# An antibody Fv against an alphaproteobacterial SPOR domain-containing protein

The target, a SPOR domain-containing protein from Alphaproteobacteria, possibly just one domain of it: MAAPAPARVTRAPIEPPASGYALVVDGQIKTEFKTKDRALKAARDLKTSFPMLQVKIFNAEEKRNEKIELAEA

The starting Fv, heavy and light variable domains: VH: EVQLVESGGGLVQPGGSLRLSCAASGFTVSSYGMHWVRQAPGKGLEWVGALDSDGDEYYNSNLKSRFTISRDTSKNTVYLQMNSLRAEDTAVYYCARSRTPYVPSLIAYWGQGTLVTVSS VL: DIQMTQSPSSLSASVGDRVTITCRASESISMLLSWYQQKPGKAPKLLIYNADYLESGVPSRFSGSGSGTDFTLTISSLQPEDFATYYCKQTLSNPLTFGQGTKVEIK

Predicted structure:
Amino acid sequence: MAAPAPARVTRAPIEPPASGYALVVDGQIKTEFKTKDRALKAARDLKTSFPMLQVKIFNAEEKRNEKIELAEA
Amino acid sequence: EVQLVESGGGLVQPGGSLRLSCAASGFTVSSYGMHWVRQAPGKGLEWVGALDSDGDEYYNSNLKSRFTISRDTSKNTVYLQMNSLRAEDTAVYYCARSRTPYVPSLIAYWGQGTLVTVSS
Amino acid sequence: DIQMTQSPSSLSASVGDRVTITCRASESISMLLSWYQQKPGKAPKLLIYNADYLESGVPSRFSGSGSGTDFTLTISSLQPEDFATYYCKQTLSNPLTFGQGTKVEIK
Repeated sequence: MAAPAPARVTRAPIEPPASGYALVVDGQIKTEFKTKDRALKAARDLKTSFPMLQVKIFNAEEKRNEKIELAEA
Repeated sequence: EVQLVESGGGLVQPGGSLRLSCAASGFTVSSYGMHWVRQAPGKGLEWVGALDSDGDEYYNSNLKSRFTISRDTSKNTVYLQMNSLRAEDTAVYYCARSRTPYVPSLIAYWGQGTLVTVSS
Repeated sequence: DIQMTQSPSSLSASVGDRVTITCRASESISMLLSWYQQKPGKAPKLLIYNADYLESGVPSRFSGSGSGTDFTLTISSLQPEDFATYYCKQTLSNPLTFGQGTKVEIK
């Protein structure tokens, strides 16, 4: 009944998506987007609302994370 | 073709135990998020818990002490073990699968459900 | 836990009407919201994910909008087969939570 150990993040048994943009929150893929703009908006919304969350957008085709820049308030 | 077939429902007395099975075909259960969702008669949907591809278990905190989700990959089957059953556990129990392997929390495919009735 | 509150709880409408159902999250869920349709005696069916992405095979009269805490499902021209209960669900955090449902009845 204990939660998984917080220091461990694993995605070992599944293939990453071939295209699109994955929204990753604290090491877990939460959803996929078809366009970069939608993915970045979702990531900015989460980082603004929850500054402590580690939020990444993974570009599956380029196999790299996108830069997420918050608007200054 | 993705298919999910629940079984094991039926009438059980309060305090009893029941194990539900979800036989999957068309995909490997260990590659997806697998969920149990229940619906009491005339009521809405309530998430019971999930087992993700890493084998991590997640439960609705109101239920977790009495329910356990497991799988048997050799049989391509997911189970819900329910203990200390109460009248309020009476519901149709659905097995469900995530839309893709990569997004375990996005439920897309559902079985037709199995009815559990907890009654004296 | 993130609570999802739907409005209205039920409605009656005529064929051809535009129907709007709202879903409010107790805290921001960004665009991590899905909509399900459940007809009597049947399992739920995914209609929309990511707030406004239409699932394959779902008629184009269904659409979704919103982000953050306020979301809307719209049926642009209600058809007799749209008699069902509709549920929103957040996918940001466990436990996954559904709205209480909106029952749509055809007059």

The site on the target has three parts. An N-terminal stretch runs from V9 to P17 and is mostly loop. A strand runs from Q28 to F33, with L23 nearby on another strand. A helix presents R38, K41, A42, D45, L46 and S49, with F50 just beyond it.

All structures and binding effects here are computed, and none should be taken as an experimental result. Numbering is sequential along each chain and follows no antibody scheme. Each mutant is built on, and compared with, the template, meaning the best design so far. At first that is the starting Fv, which the model cannot place on the target with any certainty.

## The heavy and light CDR loops

The first mutant combines heavy D54S, in CDR-H2, with light S30G, in CDR-L1, and its predicted hold on the target is looser than the template's. One substitution removes a negative charge and the other removes a hydroxyl and frees the backbone. Neither design docks reliably, so we cannot trace the loss to a contact or to either substitution.

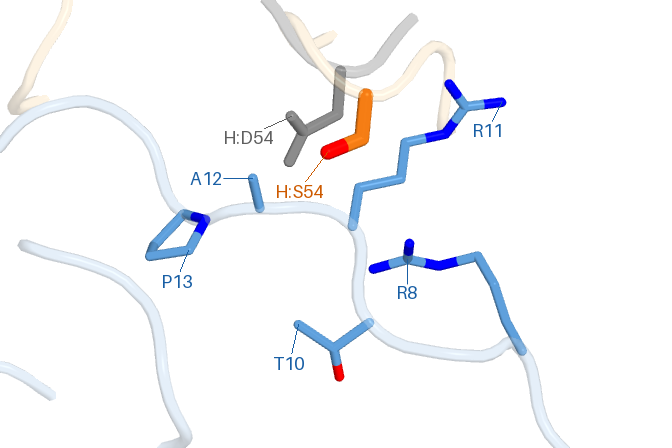
Heavy D54S near target R8 and T10 to P13, with the old side chain in gray, the new one in orange and target residues in blue. Throughout, dashed lines are the polar contacts of just the one model drawn; the text follows the consensus of the predictions, so the two can differ.

With light S93R, in CDR-L3, predicted binding stays put. A long, positive side chain replaces a small polar one, but the placement remains uncertain and there is no dependable contact to interpret. The serine stays.

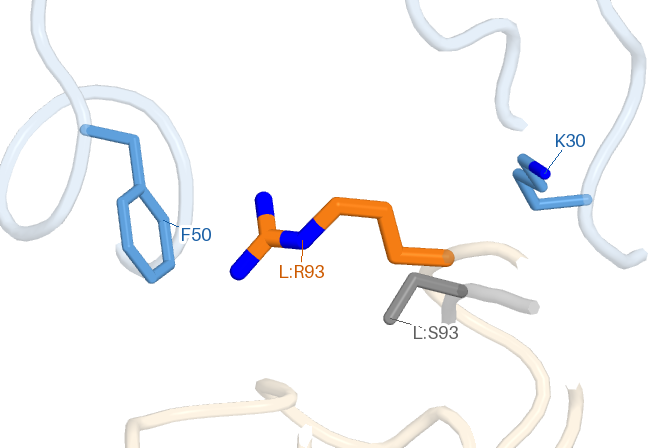
Light S93R with target K30 and F50.

With heavy S31I and light L32Q together, affinity will probably decrease. CDR-H1 gains a branched hydrocarbon, while CDR-L1 trades one for an amide. The complex is still poorly defined, so the cause is open, and neither substitution is kept.

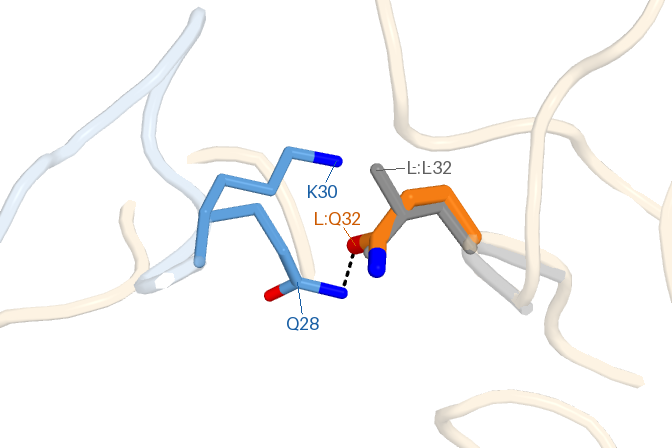
Light L32Q with target Q28 and K30, the old binder laid onto the new pose.

The heavy Y102T mutant is predicted to be no different from the template in binding. This shrinks a CDR-H3 aromatic to a short, branched alcohol. Without a settled binding mode on either side of the comparison, we learn little about the position, and the template is unchanged.

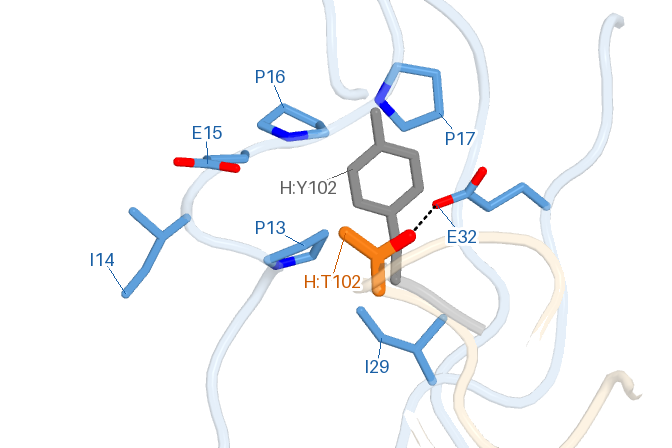
Heavy Y102T with target P13 to P17, I29 and E32.

Carrying heavy D54E and heavy Y102A, the Fv is expected to bind like the template. The CDR-H2 acid grows by a methylene and the CDR-H3 ring is cut back to a methyl. Again no trustworthy pose emerges, and we stay with the starting sequence.

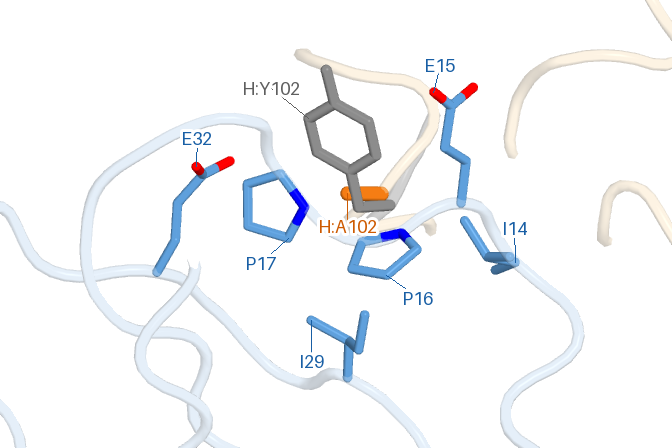
Heavy Y102A with target I14 to P17, I29 and E32.

## The target's helix and strand

Following light Y53E, in CDR-L2, the Fv is predicted to bind more strongly. The complex now settles into a defined pose, in which the new glutamate forms a salt bridge with target R38 on the helix. Tyrosine offers that arginine no complementary charge, so the ion pair plausibly helps fix the Fv's orientation. This mutant becomes the template.

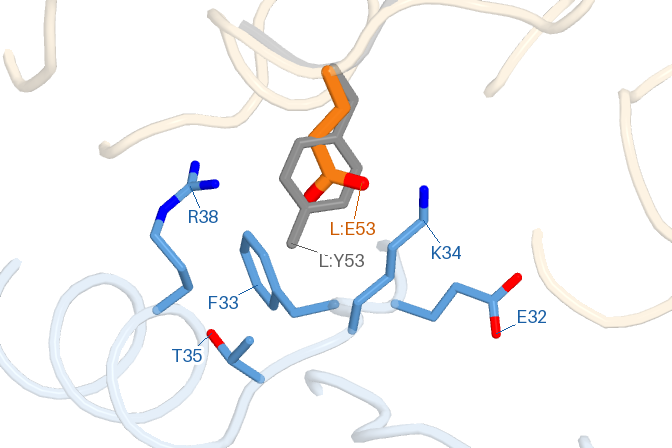
Light Y53E with target E32 to T35 and R38.

The next mutant pairs heavy Y102N with light L92M, and its modelled hold on the target is looser. In the template, heavy Y102 lies against target P17 and E32 and hydrogen-bonds to E32. Asparagine keeps that bond and adds one to the backbone of target E15, but rests on P16 instead. In CDR-L3, methionine keeps the leucine's backbone hydrogen bond to target K30 and its contact with L46, while losing F50.

The effects spread. Heavy V103 picks up target E32 and light S67 bonds to target D45, but heavy Y58 lets go of target Q28, light L32 leaves target L23, and the bridge from light E53 to target R38 breaks. Those losses may outweigh the gains, though we cannot say which substitution causes them. Both are dropped.

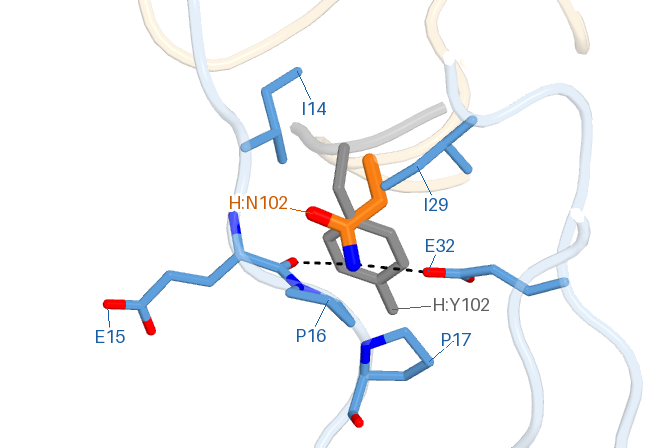
Heavy Y102N with target I14 to P17, I29 and E32.

When heavy Y102T is made on its own in the light E53 template, predicted binding goes up. Threonine retains the tyrosine's contacts with target P17 and E32, including the hydrogen bond to E32. It also bonds to the backbone of target E15 and nestles against P16 and I29. Nearby, heavy V103 meets target E32, and heavy S53 and D54 gain hydrogen bonds to the backbone of target A12.

My reading is that a compact residue with both a hydroxyl and a methyl fits between the target's loop and strand, letting the neighbouring antibody loops close in. The same substitution made no difference in the starting Fv, so its value seems to depend on the rest of the interface being in place. It joins the template.

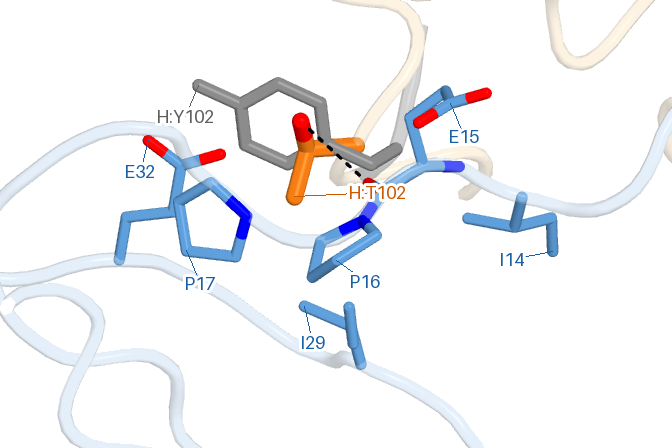
Heavy Y102T in the light E53 background, with target I14 to P17, I29 and E32.

## The N-terminal loop and the helix face

With heavy D54H and heavy T100S, affinity will probably stay where it is. Histidine keeps the aspartate's backbone hydrogen bond to target R11, still bonds to the backbone of A12, and lays its ring against R11, A12 and I14. Next door, however, heavy S53 loses its hydrogen bonds to target A12, so this may be an even trade. Heavy 100 only grazes target E32, whether threonine or serine. The template stands.

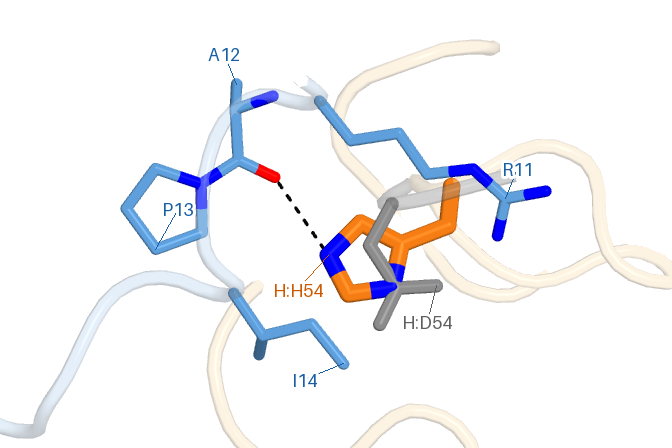
Heavy D54H with target R11 to I14.

The mutant with heavy D52W and light M31L is predicted to be a much stronger binder than the template. Heavy D52 only brushes target I14, whereas tryptophan rests against it, and an indole is a far more natural partner for isoleucine than a carboxylate is. Light L31 touches target F33 and A42 just as the methionine did, though its less flexible side chain may cost less to order there.

The clearer change in contacts is at the tryptophan, but neither substitution is tested alone, so the credit belongs to the pair. Both go into the template.

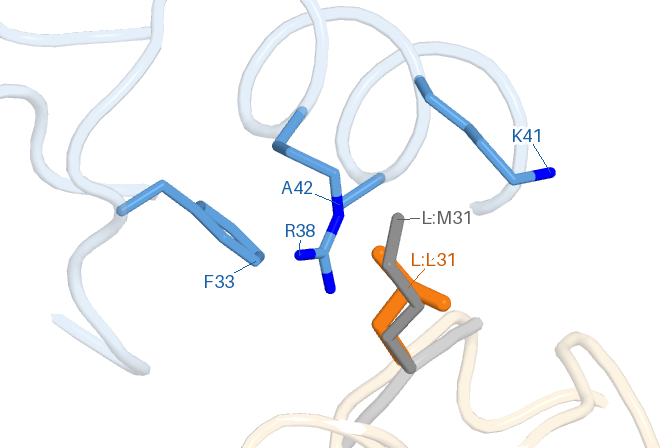
Light M31L with target F33, R38, K41 and A42.

## Heavy 102 and the surrounding loops

Carrying the reversion heavy T102Y, the Fv is predicted to bind far worse than the template. In this background the threonine bonds to the backbone of target E15 and sits against P17, I29 and E32. Tyrosine touches P16, P17 and E32 but gives up both the hydrogen bond and I29, and heavy V103 comes away from target E32. The ring appears too large to sit where threonine does, so threonine stays.

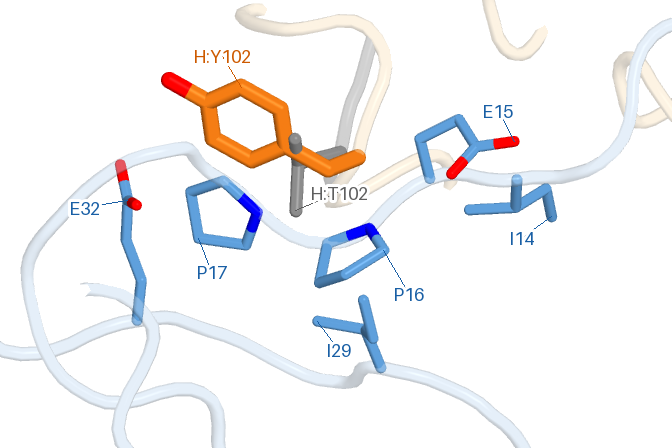
Heavy T102Y with target I14 to P17, I29 and E32.

Following heavy T102V and light E53K, the Fv is expected to bind far more weakly, and the model can no longer place it reliably. Valine has threonine's shape but no hydroxyl to offer the backbone of target E15. Lysine puts a positive charge where glutamate paired with target R38. Either could be damaging, and this mutant cannot separate them. Neither is kept.

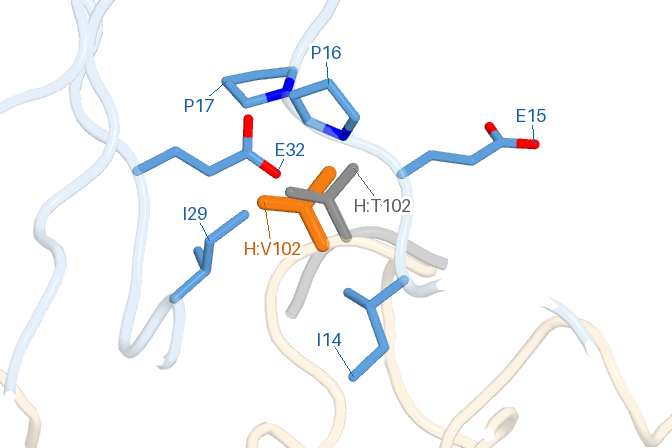
Heavy T102V with target I14 to P17, I29 and E32, the mutant laid onto the template's pose.

With heavy D54N and light P95S, the computed hold on the target is neither firmer nor looser. Heavy D54 makes backbone hydrogen bonds with target R11 and A12 and leans on I14, while asparagine only skims those residues. Light 95 makes no lasting contact as proline or serine, but its neighbour light N94 gains a hydrogen bond to target K30. That may offset the loss, or heavy 54 may simply be tolerant. The template is retained.

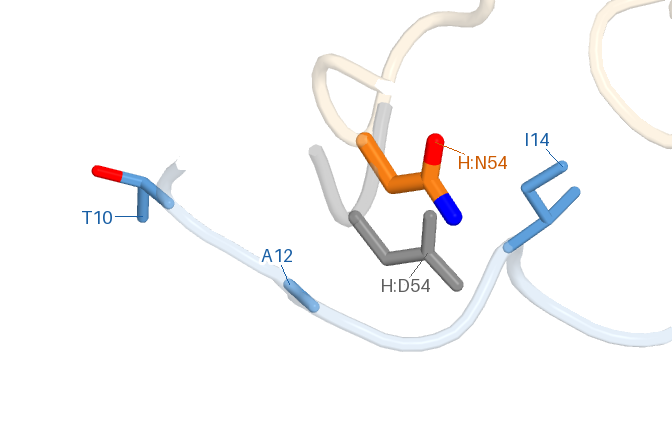
Heavy D54N with target T10, A12 and I14.

When heavy T102Y is combined with light L31F, predicted binding goes down sharply. The tyrosine lies along target E15, P16 and P17, without the backbone hydrogen bond or the contacts with I29 and E32. Heavy V103 loses target E32, and heavy D54 and P104 lose target I14. Light F31 keeps target F33 and A42 and adds R38 and K41, yet that wider footprint brings no rescue. Since heavy T102Y alone causes a large drop, we cannot judge the phenylalanine separately. Both are discarded.

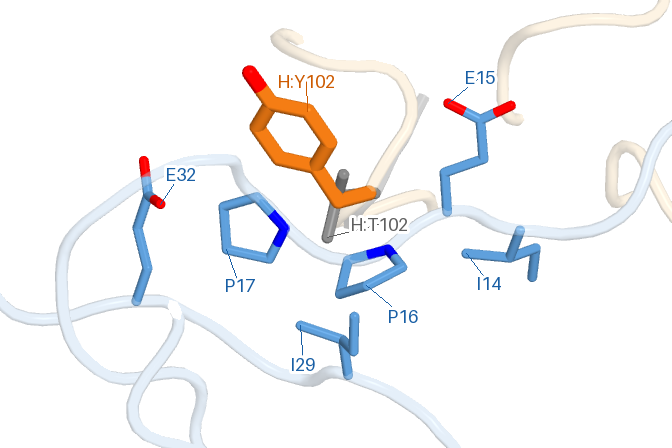
Heavy T102Y in the light L31F mutant, with target I14 to P17, I29 and E32.

With heavy T102R, affinity will probably decrease. Arginine forms a salt bridge with target E32 and stretches across E15, P16, P17 and I29, but the hydrogen bond to the E15 backbone is gone. Heavy W52 also parts from target I14, and heavy S53 loses its bonds to target A12. The long side chain seems to buy its ion pair at the expense of CDR-H2's seating, and it is not adopted.

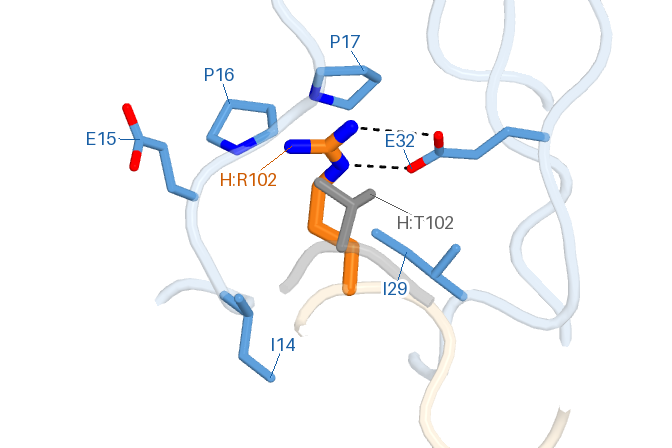
Heavy T102R with target I14 to P17, I29 and E32.

## The whole interface

The best design carries heavy D52W and Y102T with light M31L and Y53E. It has a well-defined modelled interface and is predicted to bind far better than the starting Fv.

Its sequence is: VH: EVQLVESGGGLVQPGGSLRLSCAASGFTVSSYGMHWVRQAPGKGLEWVGALWSDGDEYYNSNLKSRFTISRDTSKNTVYLQMNSLRAEDTAVYYCARSRTPTVPSLIAYWGQGTLVTVSS VL: DIQMTQSPSSLSASVGDRVTITCRASESISLLLSWYQQKPGKAPKLLIYNADELESGVPSRFSGSGSGTDFTLTISSLQPEDFATYYCKQTLSNPLTFGQGTKVEIK

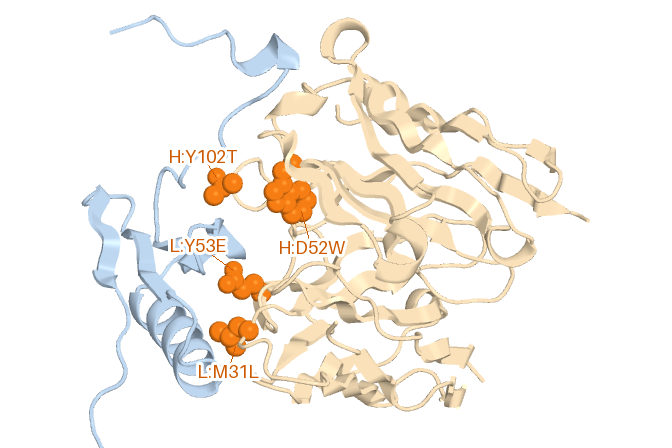
The whole final complex, with the target in pale blue, the Fv in pale orange and the side chains that differ from the start as orange spheres.

On the target's helix, the predictions favor negative charge facing R38, supplied by light E53 and D52. They also favor nonpolar cover, with light L31 on target F33 and A42 and light L92 on target L46. Along the strand, light N50 hydrogen-bonds to target T31 and the E32 backbone, light L32 lies against target K30 and T31, and heavy Y58 and T100 bond to target Q28 and E32 respectively.

Between strand and loop, the predictions favor threonine at heavy 102, small enough to fit against target P17, I29 and E32 and able to bond to the E15 backbone. On the loop itself they favor hydrophobic contact with target I14, from heavy W52 and P104, while heavy S53, D54 and framework R71 make hydrogen bonds along target T10 to A12. Heavy 54 looks comparatively permissive.

The clearest thing to avoid is bulk at heavy 102, where tyrosine and arginine each lower predicted binding. A positive charge at light 53 is also suspect, though it is tested only in a pair. An added salt bridge or a wider footprint need not help if neighbouring loops lose their grip on the target.